# A nanobody against holo-[acyl-carrier-protein] synthase

How can one small protein face complement a surface that mixes oily side chains, exposed backbone and charges of both signs? That is the problem posed by this site on holo-[acyl-carrier-protein] synthase from Bacillota, where several helices lie beside a loop. Covering nonpolar groups releases ordered water, while burying a charge is costly unless it finds a partner.

Target sequence: MYKIGVDMTTVSRIEKSSEKPNFLAHVFTQRELDAFYHRDKPKFASLAANFAAKEAFSKALGTGIRAFGFNDVEILRDELGAPYFNFYGKAAEIVSLGGYSAQVSLSHEGDTAIAMVLLEKTKNIINL

Starting nanobody (VHH): EVQLVESGGGLVQAGGSLRLSCVASGISISNHENAWYRQPPGNERDWVATIDGGTTIYADSVKGRFTVSRDNAKNTLYLQMNSLEPEDTATYYCWDKEEFIWGQGTLVTVSS

This is the structural model for those sequences.
């Protein structure tokens, strides 16, 4: 069984909001922030894509409304640049109890970042 | 300027009640997804409740005790907190998804 979520985020709106103290730290994990700085500037297109991925994950679960903290969902890049999830807290419980594997694809063009999340239920496990 | 301003926090004994307010200015929040988050001392900001249209959802730890609501005429988001416990001690923040903004926070301290 597959579930899909899609979300778009405005890059400049993320950048504008980052001007307020601690905005980025309350929306992104420290590892996300560490991964997406270049010469002491945030890579706002990448951060916007990560935010879209957090939202798309919520949509893929079928609630349409966020039911866990922003930092329960973390998106990083592997050595080939492909995005992948780490889950913590309530999000990790949902993924584990649901038996989900999560895939994510990101893109951005101009001022728009988009994420698509695919959840696959690969086995029927009550708890791991 | 678009702002969210929380108020209504304070010191309360366990079992007590408080109502928090979040007044929005510079925008209308009537068709927005809004949420309450809380940050316990020394911890990360945790989700508490979300309201979007006519739908509300709550974290398991507050379900049945907290109620989120919105008064569109006053452009204000509320959090009614009943049966407060010491573990509810935190700075409470309101969030507007469409504008990507947090309020400044209001401190709630629940003493045993």
């Amino acid at each position: 069984m597959y579930k899909i979520g899609v979300d778009m985020t405005t890059v400049s709106r993320i950048e504008k909001s980052s001007e307020k103290p601690n905005f980025l730290a309350h929306v992104f994990t420290q590892r996300e922030l560490d991964a997406f700085y270049h010469r002491d500037k945030p890579k706002f297109a990448s951060l916007a894509a990560n935010f879209a991925a957090k939202e798309a994950f919520s949509k893929a679960l079928g609630t349409g409304i966020r039911a866990f903290g922003f930092n329960d969902v973390e998106i990083l890049r592997d050595e080939l640049g492909a995005p992948y999830f780490n889950f913590y807290g309530k999000a990790a419980e949902i993924v584990s109890l649901g038996g989900y594997s999560a895939q994510v694809s990101l893109s951005h063009e101009g001022d728009t970042a988009i994420a698509m999340v695919l959840l696959e239920k690969t086995k029927n496990i009550i708890n791991l | 300027e678009v702002q969210l301003v929380e108020s209504g926090g304070g010191l309360v004994q366990a079992g007590g009640s408080l109502r928090l307010s979040c007044v929005a200015s510079g925008i209308s929040i009537s068709n927005h997804e809004n949420a309450w988050y809380r940050q316990p001392p020394g911890n990360e900001r945790d989700w508490v409740a979300t309201i979007d249209g006519g739908t509300t959802i709550y974290a398991d730890s507050v379900k049945g005790r907290f109620t989120v609501s919105r008064d569109n005429a006053k452009n204000t988001l509320y959090l009614q907190m009943n049966s407060l416990e010491p573990e509810d001690t935190a700075t409470y923040y309101c969030w507007d998804k469409e504008e990507f903004i947090w309020g400044q926070g209001t401190l709630v301290t629940v003493s045993s």

All structures and effects here come from computer modelling of the interface, and none is measured. Residues are numbered sequentially along each chain, without an antibody numbering scheme.

Each candidate carries one or more swaps and is compared with the current lead, the best design so far. The first lead is the starting nanobody, which meets the target with both its framework and its CDRs, the variable loops.

## The CDR loops

How does the nanobody fare with Ile57 to Tyr in CDR2 and Phe100 to Arg in CDR3?

Prediction: The candidate scores far below the starting design, which remains the lead. The binder's Ile57 rests on Ile65 and Ala67 in the target's loop. Its Phe100 sits among the target's Thr9, Arg13, Ile14, Phe23 and Phe51, with a backbone hydrogen bond to Ser17. After the swaps, the model cannot place the nanobody with confidence. Arginine may be unwelcome in a largely nonpolar pocket beside another arginine, and tyrosine may be too bulky for the loop, but their effects cannot be separated.

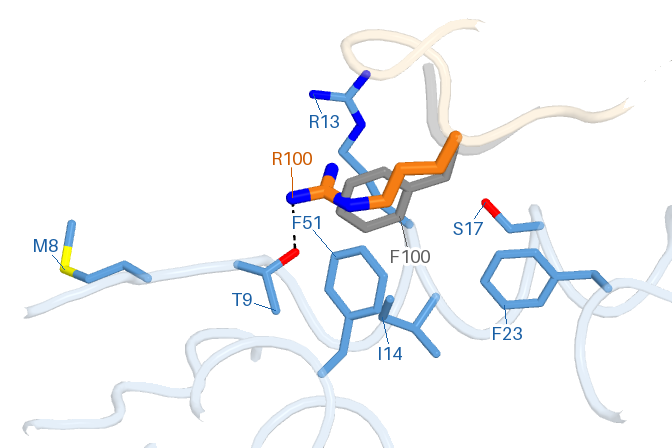
Phe100 to Arg near the target's Arg13, Ile14, Phe23 and Phe51, with the old side chain in gray, the new one in orange and target residues in blue. In every panel, a dashed line is a polar contact in that particular model; the discussion ignores those that don't recur across predictions.

What follows from His32 to Ser in CDR1 together with Ile57 to Asp in CDR2?

Prediction: The pair is expected to reduce affinity greatly and is not kept. The binder's His32 has no lasting contact with the target, whereas Ile57 covers the target's Ile65 and Ala67. No reliable arrangement emerges for the altered complex. A carboxylate against those nonpolar groups is the more obvious suspect, although His32 could matter indirectly by shaping its own loop.

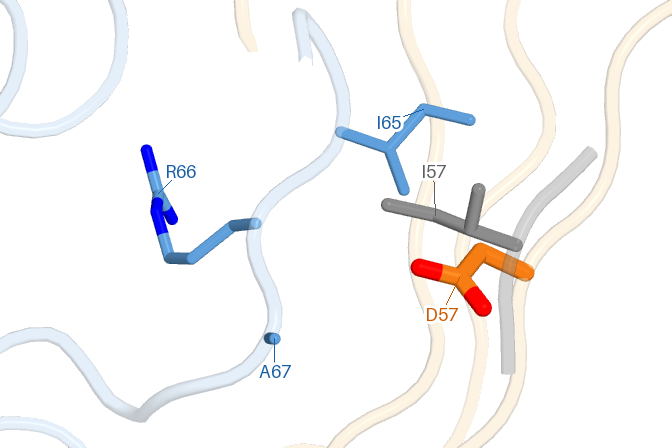
Ile57 to Asp, with the target's Ile65, Arg66 and Ala67.

## CDR3 and the target's helices

What is the effect of Trp95 to Val, at the base of CDR3?

Prediction: The modelled interface deteriorates severely, and the lead keeps Trp95. Its broad indole ring lies against the target's Phe23 and Phe70, and with valine the docking becomes uncertain. Valine is also hydrophobic but has far less reach, which suggests that the position needs enough surface to meet both rings.

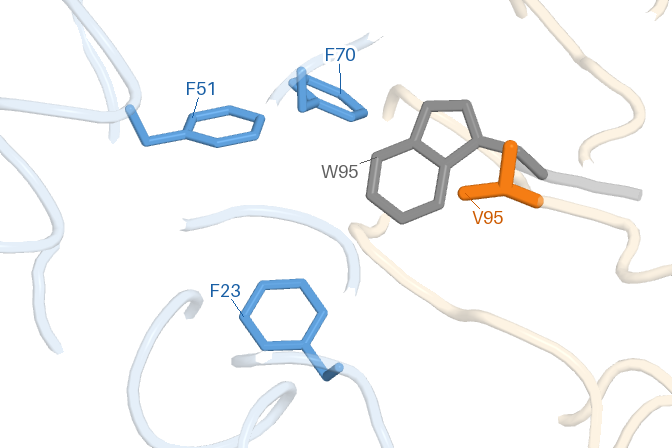
Trp95 to Val, with the target's Phe23, Phe51 and Phe70.

How does Lys97 to Tyr, also in CDR3, compare with the lead?

Prediction: This swap is predicted to be very harmful and is dropped. The binder's Lys97 lies along the target's Glu55 and forms a salt bridge with it. The tyrosine version yields no trustworthy complex. It probably suffers both from losing the positive charge and from putting a rigid ring where a slender chain fits.

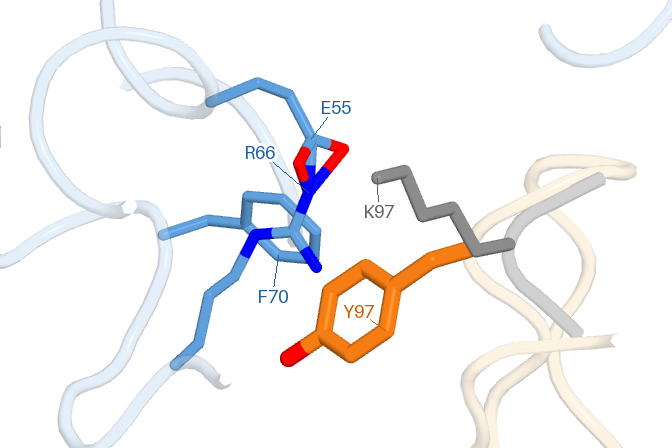
Lys97 to Tyr, with the target's Glu55, Arg66 and Phe70.

What happens with Phe100 to Glu in CDR3?

Prediction: The candidate falls far below the lead and is discarded. Phenylalanine occupies the pocket lined by the target's Ile14, Phe23 and Phe51, while glutamate leaves the model without a dependable binding position. Although the target's Arg13 is nearby, shedding water from a carboxylate in such oily surroundings likely costs more than any attraction repays.

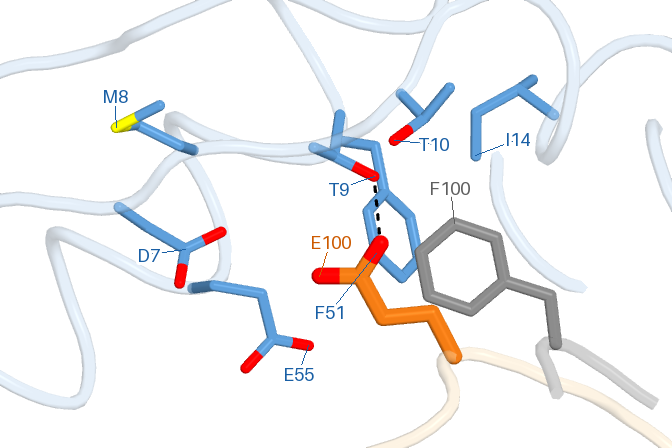
Phe100 to Glu, with the target's Thr9, Ile14, Phe51 and Glu55.

And what about Phe100 to Met?

Prediction: The swap is expected to enhance affinity, and this candidate becomes the current lead. Methionine touches the same target residues as phenylalanine (Thr9, Arg13, Ile14, Phe23 and Phe51) and keeps the backbone hydrogen bond to Ser17. The contacts alone therefore do not explain the gain. A flexible, unbranched nonpolar chain may simply follow the pocket's shape better than a flat ring.

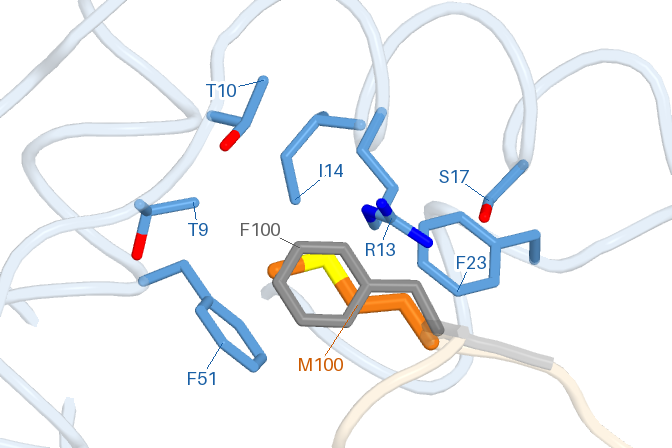
Phe100 to Met, with the target's Arg13, Ile14, Ser17, Phe23 and Phe51.

## CDR2 and CDR3

How does the lead respond to Asp52 to Glu in CDR2 combined with Glu99 to Gly in CDR3?

Prediction: The modelled interface improves, and both swaps are carried forward. Locally, contact is lost. The binder's Asp52 presses on the target's Ile65, whereas Glu52 only grazes Gly64 and Ile65. Glu99 has a salt bridge with the target's Arg13, which Gly99 merely brushes.

Elsewhere, the binder's Glu33 gains a salt bridge with the target's Arg66, and framework residues Tyr37 and Trp47 settle against the target's Gly69, while Met100 loses touch with Thr9. The benefit may come from a small shift in how the nanobody sits, and neither swap can be credited alone.

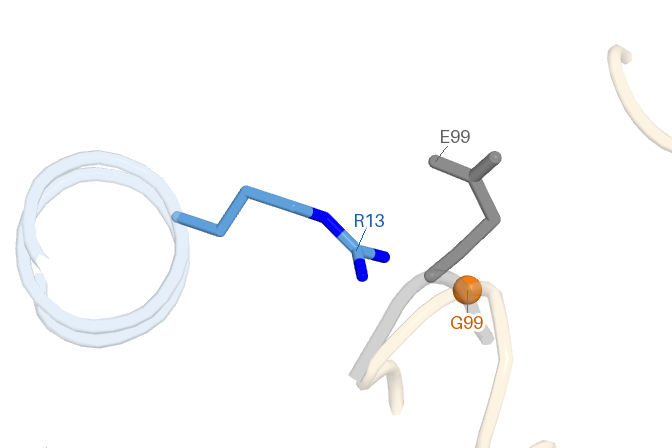
Glu99 to Gly, with the target's Arg13.

What does Lys97 to Phe do in this CDR3?

Prediction: A large reduction in affinity is expected, so Lys97 stays. Phenylalanine cannot reproduce lysine's salt bridge with the target's Glu55, and the model finds no convincing way to dock the candidate. The resemblance to the tyrosine result suggests that an uncharged ring fits poorly here, with or without a hydroxyl.

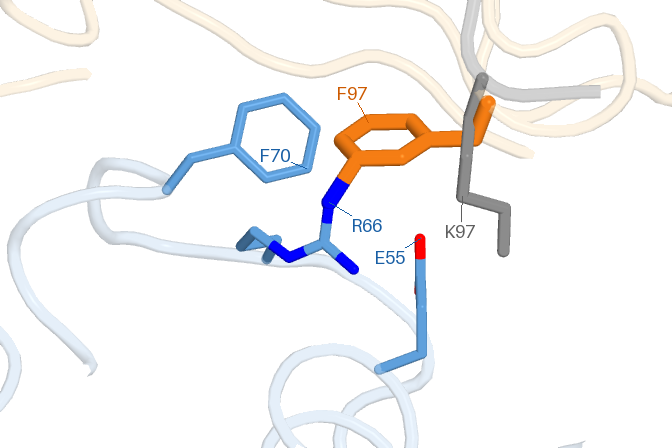
Lys97 to Phe, with the target's Glu55, Arg66 and Phe70.

Where does Met100 to Ile in CDR3 leave the design?

Prediction: It scores below the current lead, which retains methionine. Isoleucine keeps the contacts with the target's Arg13, Ile14 and Phe51 and the backbone bond to Ser17. It also touches Phe23, which methionine does not steadily reach in this lead.

However, the binder's Glu33 loses its bridge to Arg66, and Tyr37 and Trp47 come away from Gly69. The binder's Lys97 gains a bridge to the target's Asp7 but approaches the like-charged Lys59. Branching close to the backbone may nudge the nanobody into a less favorable position, so nonpolar character alone does not seem sufficient.

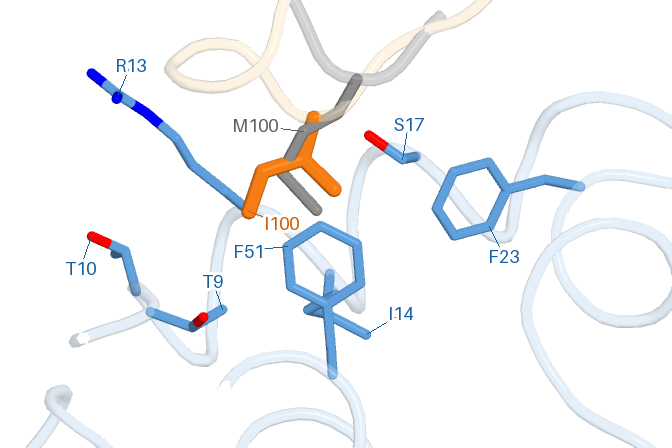
Met100 to Ile, with the target's Arg13, Ile14, Ser17, Phe23 and Phe51.

What is the outcome of Ile57 to Val in CDR2?

Prediction: This swap is predicted to be helpful and gives a new lead. Valine is one carbon smaller yet still covers the target's Ile65 and Ala67. The binder's Glu33 now also packs against Arg66, and Tyr37 forms a hydrogen bond to the backbone of the target's Phe70, although Tyr37 and Trp102 stop packing against that residue. A smaller nonpolar group may let the target's loop nestle more comfortably against the binder.

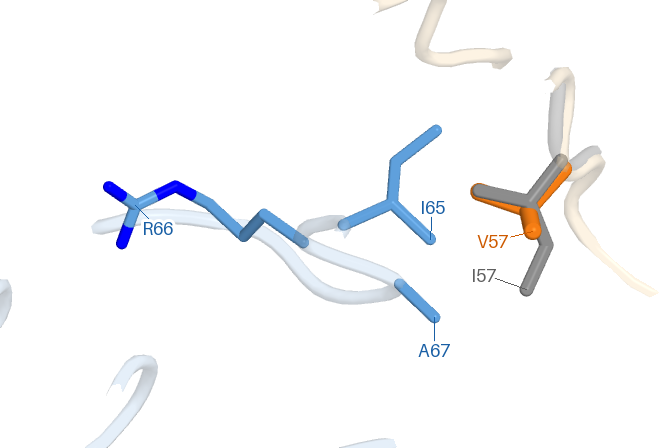
Ile57 to Val, with the target's Ile65, Arg66 and Ala67.

How do Thr50 to Met in CDR2 and Lys97 to Leu in CDR3 perform together?

Prediction: The modelled interface deteriorates sharply, and neither swap is kept. The binder's Thr50 touches the target's Ile65 and hydrogen bonds to the backbone of Arg66. Lys97 pairs with the target's Glu55, despite lying near the positive Arg66. The replacements lack the hydroxyl and the charge, and no confident complex results. Either loss could contribute, though the other results at position 97 make leucine a plausible cause.

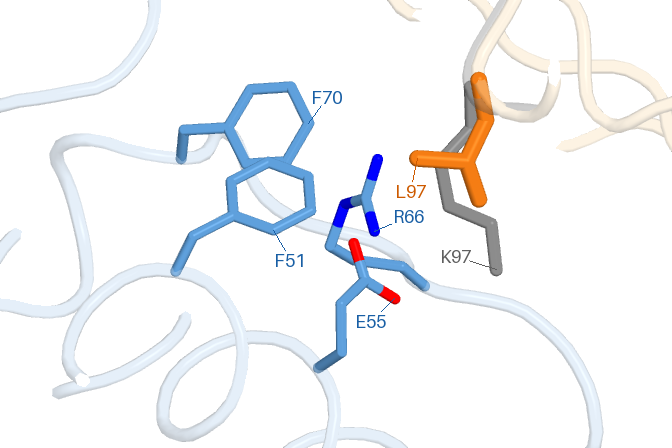
Lys97 to Leu, with the target's Phe51, Glu55, Arg66 and Phe70.

## Along CDR1, CDR2 and CDR3

What comes of Gly54 to Asp in CDR2?

Prediction: The swap is predicted to be harmless but no real help, so the lead stands. Neither glycine nor aspartate makes steady contact with the target. The added charge presumably stays in water.

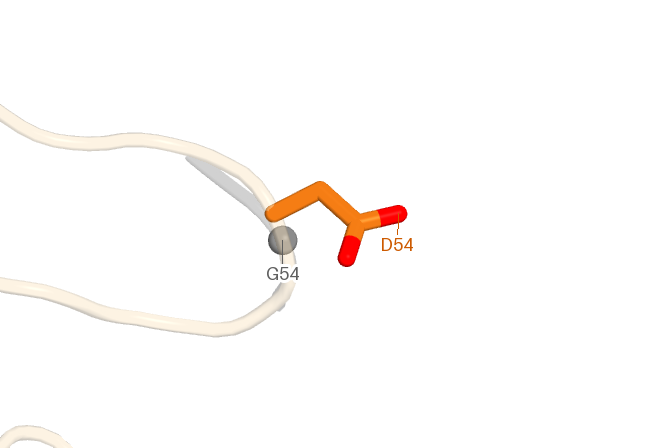
Gly54 to Asp, with no target residue close enough to be drawn.

How does the design fare with Thr56 to Ile in CDR2 and Glu98 to Arg in CDR3?

Prediction: The candidate scores about level with the current lead and does not replace it. Threonine and isoleucine alike only skim the target's Ile65. Position 98 hydrogen bonds to the target's Arg13 through its backbone both before and after, which may be why a charge reversal is tolerated. The binder's Tyr37 and Trp102 regain packing on Phe70, without evident benefit.

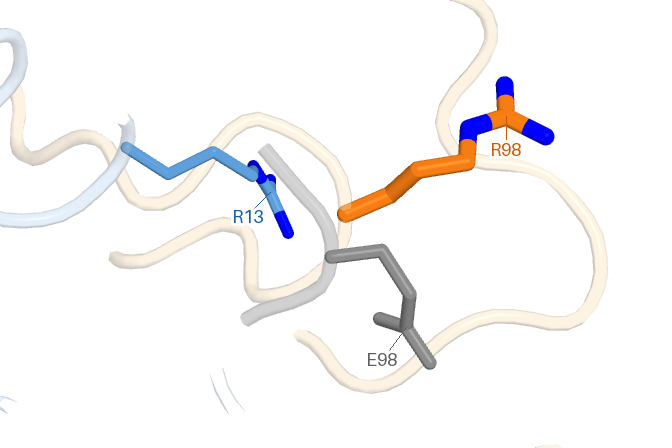
Glu98 to Arg, with the target's Arg13.

What is the effect of Lys97 to Gly in CDR3?

Prediction: Affinity is expected to fall, and the swap is rejected. Glycine has no steady target contact, so the packing and salt bridge with Glu55 disappear, as does the like-charge approach to Arg66. The binder's Glu33 stops packing on Arg66, while Tyr37 and Trp102 return to Phe70. The loss is milder than with tyrosine or phenylalanine, albeit in a different lead. This suggests that removing the charge is costly and that substituting uncharged bulk adds a further penalty.

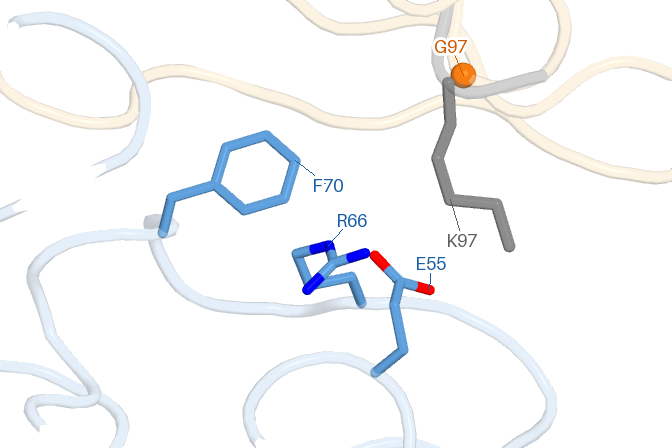
Lys97 to Gly, with the target's Glu55, Arg66 and Phe70.

What does Asn31 to Asp in CDR1 change?

Prediction: The modelled interface is essentially unchanged, and the lead keeps Asn31. The two side chains have nearly the same shape and neither holds a contact with the target, so the new charge appears to have little to act on.

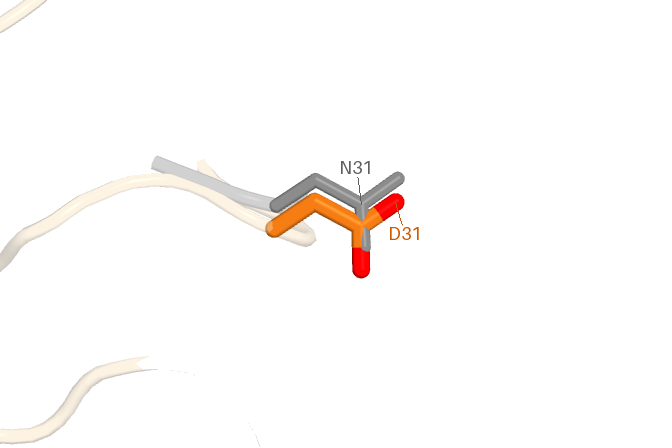
Asn31 to Asp, with no target residue near enough to show.

How does Ser30 to Ala in CDR1 compare?

Prediction: It scores about the same as the lead and is not carried forward. Position 30 has no persistent target contact with or without its hydroxyl. The binder's Trp102 again packs on the target's Phe70, with no clear advantage.

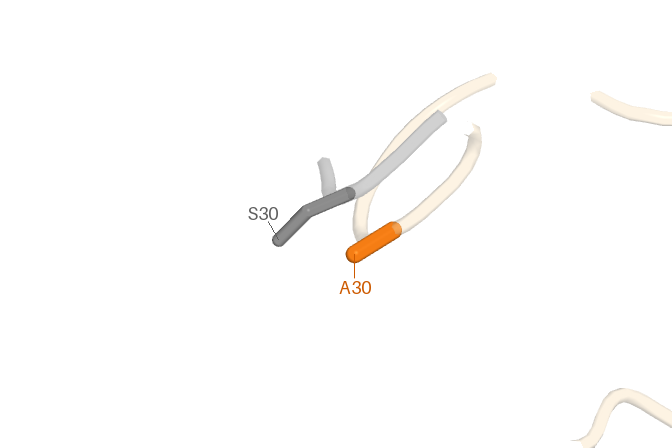
Ser30 to Ala, with no target residue within drawing range.

## The whole interface

The best design carries Asp52 to Glu, Ile57 to Val, Glu99 to Gly and Phe100 to Met. It scores far above the starting nanobody and its interface is modelled with confidence, though whether it really binds is unknown.

Final sequence: EVQLVESGGGLVQAGGSLRLSCVASGISISNHENAWYRQPPGNERDWVATIEGGTTVYADSVKGRFTVSRDNAKNTLYLQMNSLEPEDTATYYCWDKEGMIWGQGTLVTVSS

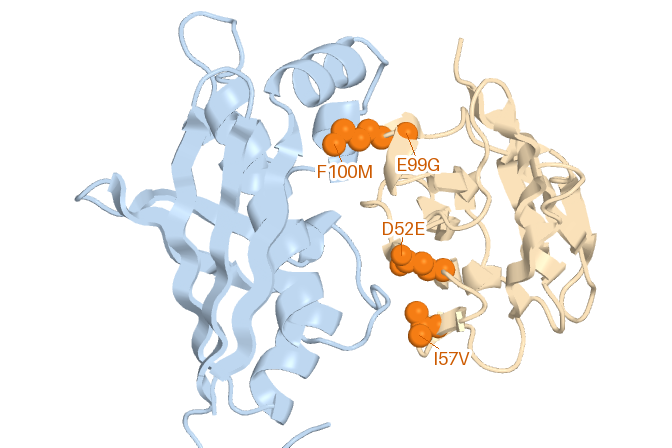
The final complex, with the target in pale blue, the binder in pale orange and the side chains that differ from the start as orange spheres.

The predictions favor three anchors in CDR3. Position 95 suits a large aromatic side chain spanning the target's Phe23 and Phe70, and position 97 suits a slender positive one paired with Glu55. Position 100 prefers a flexible nonpolar chain among the target's Ile14, Phe23 and Phe51, with methionine ahead of phenylalanine and isoleucine.

Against the target's Ile65 and Ala67, the predictions favor a compact hydrophobic residue such as Val57. Glu52 and Gly99 are supported only as a pair. The binder's Thr50 and Glu33 engage the target's Arg66, its Tyr37 and Trp47 cover more of that loop, and its Arg45 holds His26, although none of these five is tested alone.

The modelled results argue against a charge at position 100, a small side chain at 95, and a ring or loss of the positive charge at 97. The swaps tried at 30, 31, 54, 56 and 98 make little predicted difference, so the design depends mainly on matching shape and charge where its side chains meet the target.